The target is an ImmA/IrrE family metallo-endopeptidase from Bacillus.

Target sequence: MIFLIMGDITETVSKLKSRFKSTDPFFIANKLGIITIHEDLGNTLGYYSKHFRTKFIHINEKVSEKSSFFVCAHELGHIPFHKLKYF

Starting binder sequence: MTELEKLLEKAQTLSDEAVRSDSAIDFPALERIVEEVKKVVETSGEEEAVSEEDKENFVGNIFAALFGKDNQ

Co-folded model of the target and the binder:
């Protein structure tokens, strides 16, 4: 059930921050082997893609640096929770 | 539009407004929406009417809000 409680998501985020000793979603993505790409995406803020065995997070280059952290973290949330739990 | 769909739209609006205004998301407002979503899911079958994309966006926005909470 993907609408499970705020507590489960909080725990997952906390474990990621603790494991990688960082609150920076770009740093964590890099440690997970996810490539981040800044490019012109028009009206789209960001998206997640997978090509072969490599995962990519695409961030619209027009988003401010501050907001890009939110967008990157949002795309990290598209990784299945069970896979995030392995980290 | 179902009550669940309205709640998910409200949560998406909070996230969109935070990005548009380059500001922190209103976390207390998001928490209230999450609690209402939980109640609706527990008391109705509306979850089946919501697309997987909308469910993933909701989870992603909560995930992002929690990442940013440490900057408070």
């Amino acid at each position: 059930m993907i609408f499970l409680i705020m507590g489960d998501i909080t725990e997952t985020v906390s474990k990621l921050k603790s494991r990688f000793k960082s609150t920076d979603p770009f740093f964590i993505a890099n440690k997970l082997g996810i490539i981040t790409i800044h490019e012109d995406l028009g009206n789209t803020l960001g998206y997640y893609s997978k090509h072969f065995r490599t995962k990519f997070i695409h961030i619209n280059e027009k988003v401010s640096e501050k907001s890009s952290f939110f967008v990157c973290a949002h795309e990290l949330g598209h990784i299945p929770f069970h896979k995030l739990k392995y980290f | 539009m179902t009550e669940l769909e309205k709640l998910l739209e409200k949560a998406q609006t909070l996230s969109d407004e935070a990005v548009r205004s380059d500001s922190a998301i209103d976390f207390p407002a998001l928490e209230r929406i999450v609690e209402e979503v939980k109640k609706v899911v527990e008391t109705s079958g509306e979850e089946e009417a919501v697309s997987e994309e909308d469910k993933e966006n909701f989870v992603g926005n909560i995930f992002a809000a929690l990442f940013g909470k440490d900057n408070q």

All structures and effects on binding described here are computed, and none has been tested by experiment.

The first round mutates the starting binder from G to V at position 60, F to A at position 63 and D to E at position 70. The result is a large predicted loss, so the starting design remains the baseline. In the binder's third helix, F63 lies against target I9, V13, L16, L76, G77 and F81, a mostly hydrophobic pocket that alanine is probably too small to fill. The mutant cannot be placed reliably on the target, however, and the other two mutations may share the blame.

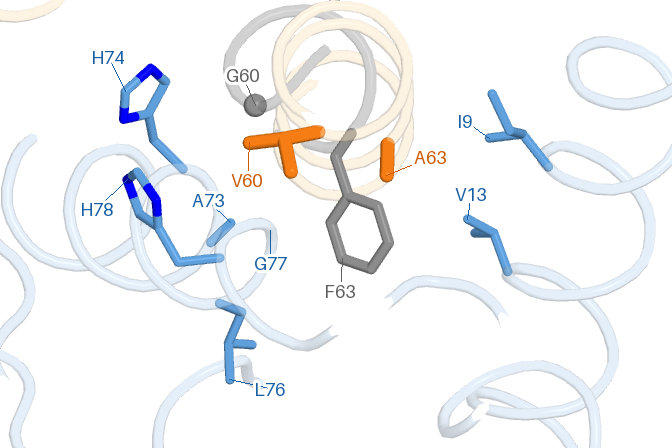
Binder F to A at position 63 and G to V at position 60 (old side chains gray, new orange), with target I9, V13, H74 and L76 in blue. Dashes in these pictures mark polar contacts in a single prediction; the discussion ignores those that don't recur across predictions.

The next round tries D to N at position 22, F to E at position 27 and N to Q at position 57. This design is less likely to bind, by the model, and is set aside. Binder N22 keeps hydrogen bonds to target S64 and S67 but loses K66, which may prefer a negatively charged neighbor. Binder E27 gives up the phenylalanine's hydrophobic contact with target M6.

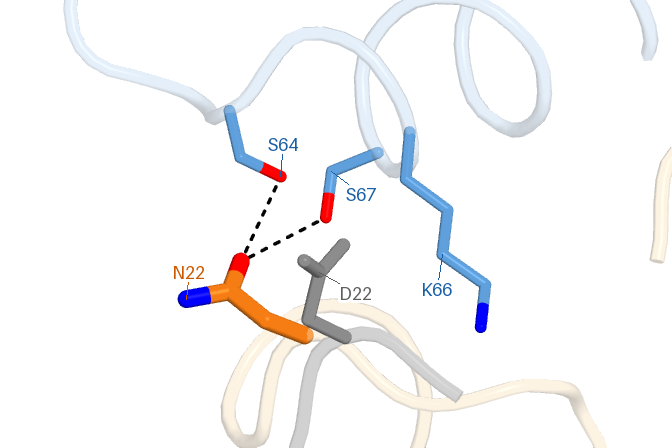
Binder D to N at position 22, beside target S64, K66 and S67.

Mutating I to Y at position 62, F to L at position 67 and N to R at position 71 brings a predicted gain, and all three enter the baseline. Binder R71 reaches target T23 and F69, where asparagine had no lasting partner. Binder L67 trades target L16, A73 and L76 for T23 and P25, while binder Y62 stays on target I9. Wider coverage around target T23 may explain the gain, though no mutation is tested alone.

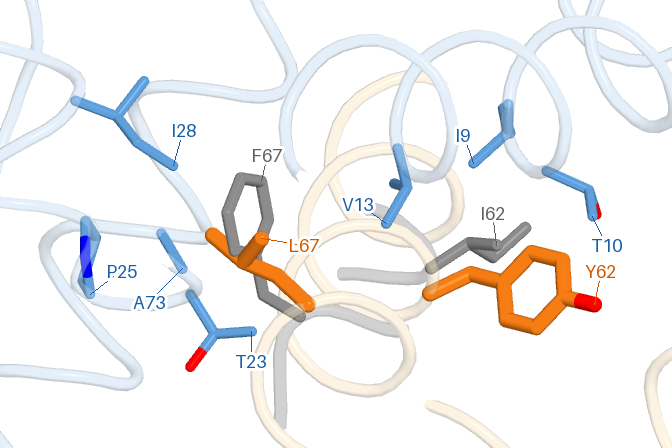
Binder F to L at position 67 and I to Y at position 62, with target I9, V13, T23 and P25.

Next come E to D at position 52, L to N at position 66 and K to E at position 69. They are expected to hurt badly and are dropped. Binder L66 rests on target I9 and V13 and makes a backbone hydrogen bond to K17; asparagine keeps only V13, and its polar amide probably suits this greasy patch poorly. The other two binder positions lose only glancing contacts.

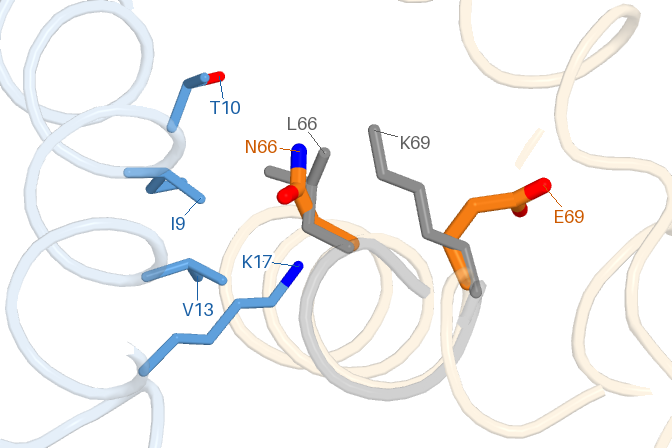
Binder L to N at position 66 and K to E at position 69, near target I9, V13 and K17.

With V to I at position 19, K to L at position 55 and L to V at position 67, the model predicts a loss, and the baseline stands. Binder positions 19 and 55 keep their partners. The shorter V67 picks up target A73 but no longer reaches T23, P25 or I28, a plausible cause. Valine also favors a helix less than leucine does.

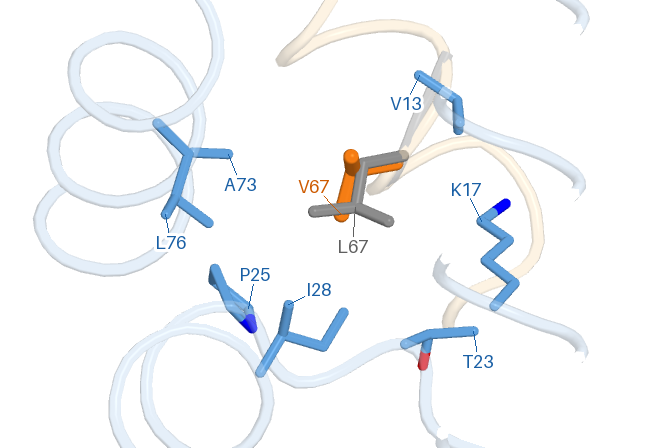
Binder L to V at position 67, among target V13, T23, P25, I28 and A73.

Another round combines V to I at position 19, K to E at position 38 and G to L at position 68. The set is expected to help and becomes the baseline. Where glycine made no stable contact, binder L68 fits against target P25, F69, F70 and A73, and nearby binder R71 gains a hydrogen bond to target T23. Binder positions 19 and 38 keep their partners, so filling this hydrophobic patch is the likeliest explanation, although it is not isolated.

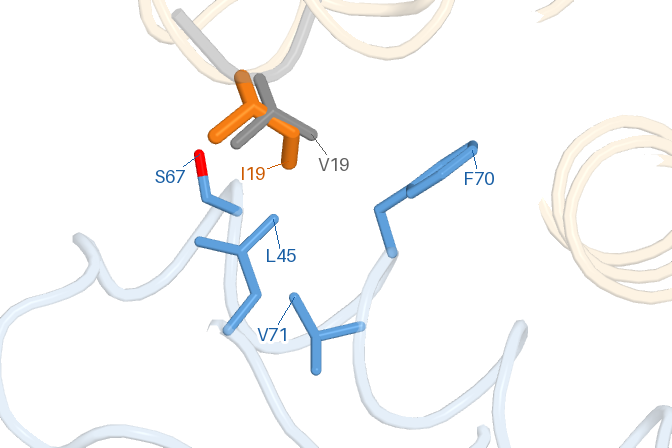
Binder V to I at position 19, with target L45, S67, F70 and V71.

Changing G to T at position 60 and A to Y at position 64 makes the design far less likely to bind, by the model, and neither is kept. Binder T60 adds a hydrogen bond to target H74, and binder Y64 meets the same residues as alanine did. Yet binder S15 and I25 come away from target F70. The added bulk may wedge the chains apart where the third helix runs close to the target.

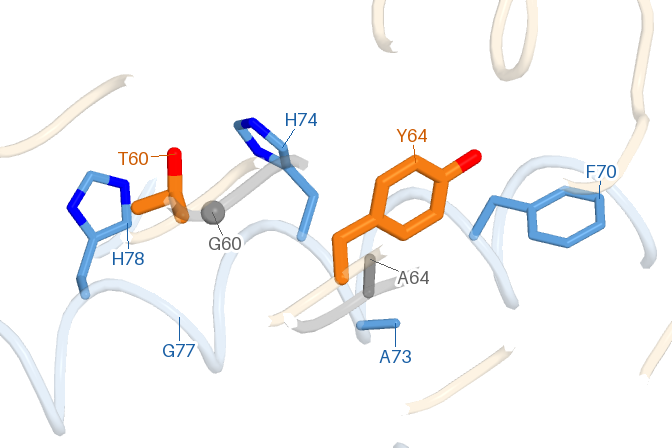
Binder A to Y at position 64 and G to T at position 60, facing target F70, A73, H74 and H78.

The following round makes L to I at position 4, N to G at position 61 and R to L at position 71. A large predicted loss leaves the baseline unchanged. Binder position 61 loses its hydrogen bonds to target H74, and glycine may also loosen the helix. Binder L71 only grazes target T23, whereas arginine bonded to it and lay along D24 and F69. Binder position 4 also loses target F3, so several causes are plausible.

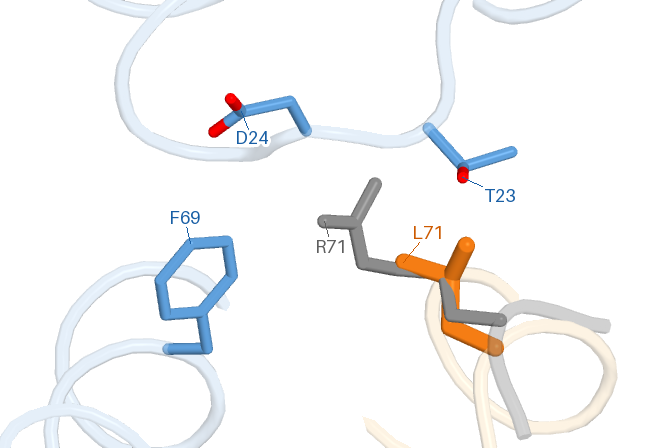
Binder R to L at position 71, beside target T23, D24 and F69.

Together, L to E at position 66, L to F at position 67 and L to N at position 68 are expected to hurt greatly, and they are discarded. Binder E66 hydrogen-bonds to target T10 but leaves I9. Binder N68 bonds to the backbone of target F69 but gives up the leucine's packing. Although binder F67 touches more of the target, these additions apparently cannot repay the loss of two hydrophobic side chains.

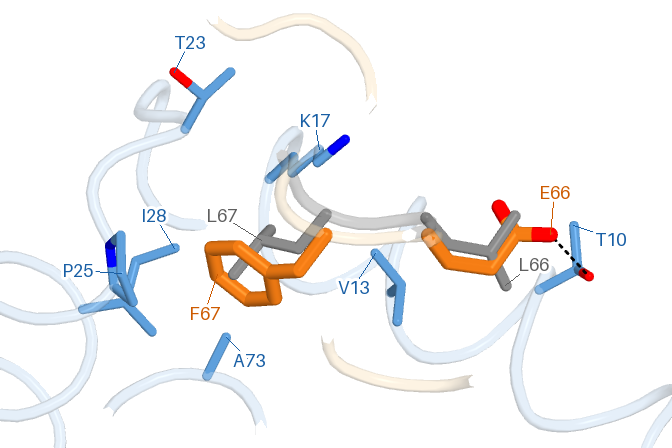
Binder L to F at position 67 and L to E at position 66, with target T10, V13, K17 and I28.

The pair E to K at position 38 and E to M at position 42 leaves predicted binding about the same, and the baseline is retained. Binder position 38 contacts target M6 with either charge, suggesting that the side chain's hydrocarbon stem is what counts. Binder position 42 has no consistent partner in either form.

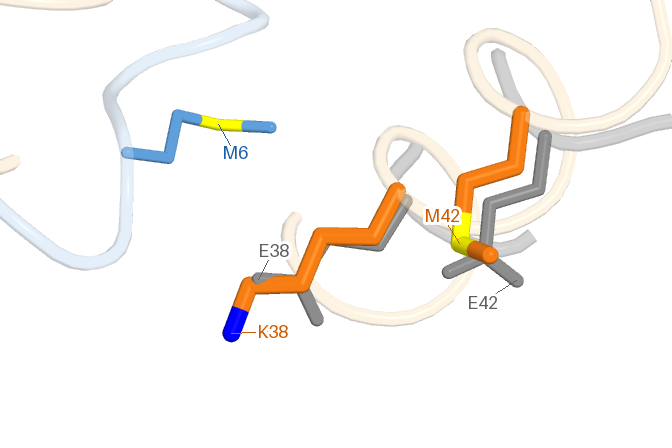
Binder E to K at position 38 and E to M at position 42, with target M6.

A round of E to K at position 35, E to M at position 42 and V to I at position 59 is about neutral in the model and is not carried forward. Binder I59 keeps target I9 and swaps I2 for I5, while binder position 35 stays off the interface. Binder M42 now meets target F3, but binder L8 and E47 leave it, so the changes may cancel.

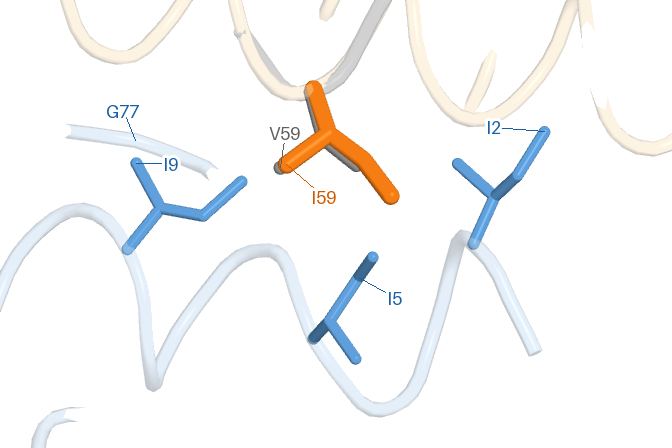
Binder V to I at position 59, near target I2, I5, I9 and G77.

The mutations K to Y at position 55, A to G at position 65 and L to K at position 68 give a large predicted loss and are rejected. Binder K68 abandons target P25, F69, F70 and A73 and merely brushes K66, consistent with the cost of burying a charge. Binder G65 may weaken the helix too. Any benefit from binder Y55 reaching target L4 is outweighed.

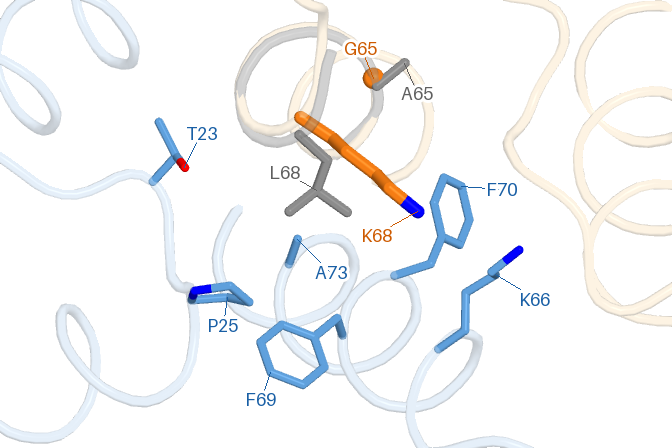
Binder L to K at position 68 and A to G at position 65, with target P25, K66, F69 and F70.

After E to I at position 56, L to K at position 66 and L to V at position 68, the design is less likely to bind, by the model, so the baseline holds. Binder V68 retains only target P25, suggesting that this site needs reach as well as hydrophobicity. Binder K66 exchanges target I9 for T10, and binder D70 loses its salt bridge to target K17. Binder I56 leans on target H78 in place of a backbone hydrogen bond.

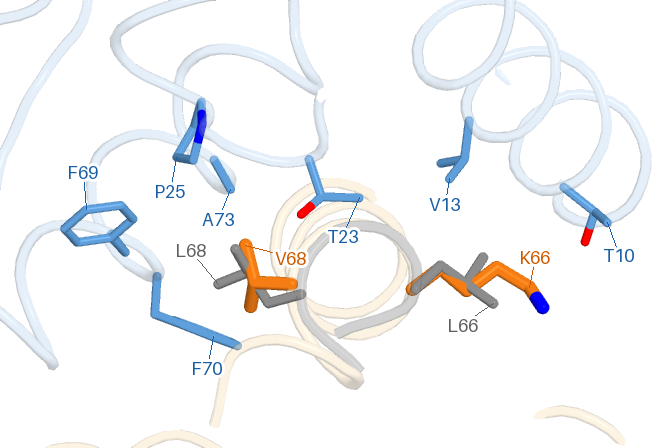
Binder L to V at position 68 and L to K at position 66, among target T10, V13, P25 and F70.

The next mutations are I to V at position 19 and A to F at position 65. The design is more likely to bind, by the model, and becomes the baseline. The restored binder V19 adds target V63 and V71 to L45 and F70, while its neighbor R20 gains hydrogen bonds to target N43. Binder F65, like alanine, only skims target F70. The first helix may be settling differently, but the contacts do not show which mutation is responsible.

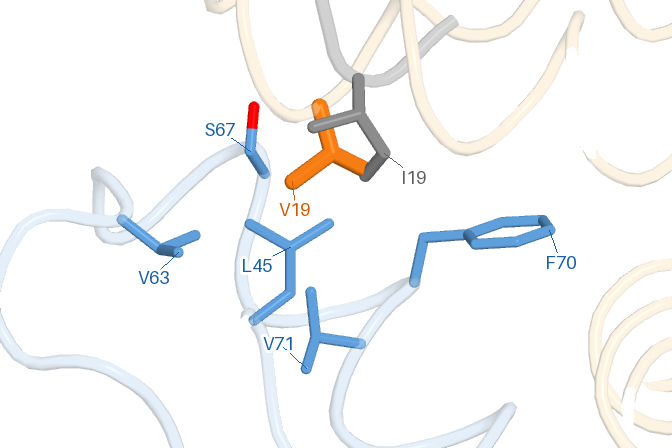
Binder I to V at position 19, with target L45, V63, F70 and V71.

Introducing L to M at position 4, N to S at position 61 and L to G at position 66 is expected to hurt, and none is adopted. Binder M4 still meets target I2, but binder S61 lacks the asparagine's hydrogen bonds to target H74. Binder G66 keeps its backbone bond to target K17 while leaving I9, T10 and V13. Either loss could account for the outcome.

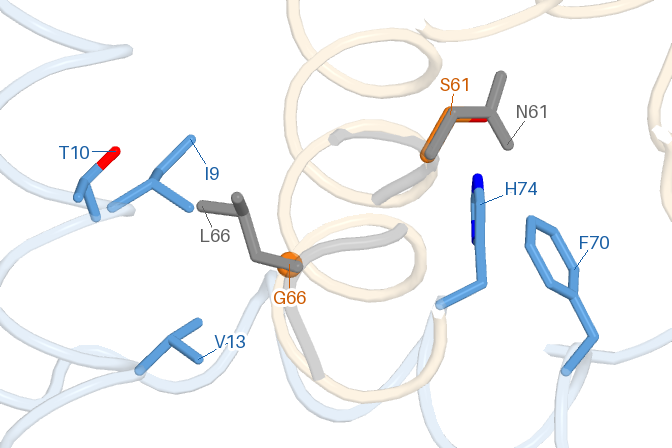
Binder L to G at position 66 and N to S at position 61, near target I9, V13, F70 and H74.

With S to A at position 15, V to I at position 41 and V to I at position 59, predicted binding is essentially unchanged, and the baseline stays. Binder A15 remains on target F70, binder I41 remains on target I2 and F3, and binder I59 adds target I5. These sites seem to tolerate conservative substitutions.

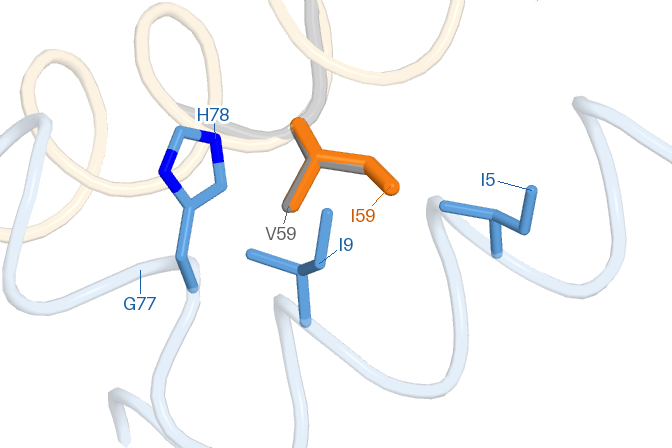
Binder V to I at position 59, beside target I5, I9, G77 and H78.

The best design overall is far more likely to bind than the start, by the model. It carries K to E at position 38, I to Y at position 62, A to F at position 65, F to L at position 67, G to L at position 68 and N to R at position 71.

Final binder sequence: MTELEKLLEKAQTLSDEAVRSDSAIDFPALERIVEEVEKVVETSGEEEAVSEEDKENFVGNYFAFLLLKDRQ

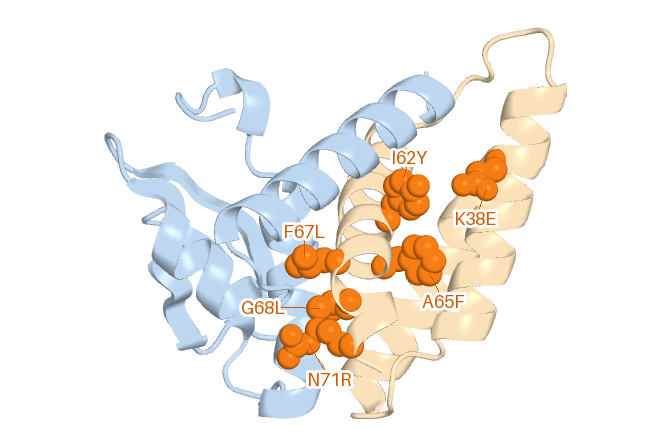
The final complex, with the target pale blue, the binder pale orange and side chains that differ from the start as orange spheres.

The predictions favor a binder whose third helix carries the interface with hydrophobic side chains: F63 in the pocket around target V13, L76 and F81, binder L66 on target I9 and V13, binder L67 reaching target P25 and I28, and binder L68 on target P25, F70 and A73. They also favor polar partners around that core, with binder N61 bonding to target H74, binder R71 to target T23, and binder D22 to target S64 and S67. In the first helix, binder V19 covers target L45 and F70 while binder R20 bonds to target N43.

Because the mutations come in groups, each preference is an inference. The predictions disfavor designs with polar, charged or shorter replacements for the binder's leucines at 66 and 68, smaller side chains at 63 or 67, added bulk at 60 and 64, or lost hydrogen bonds at 61 and 71.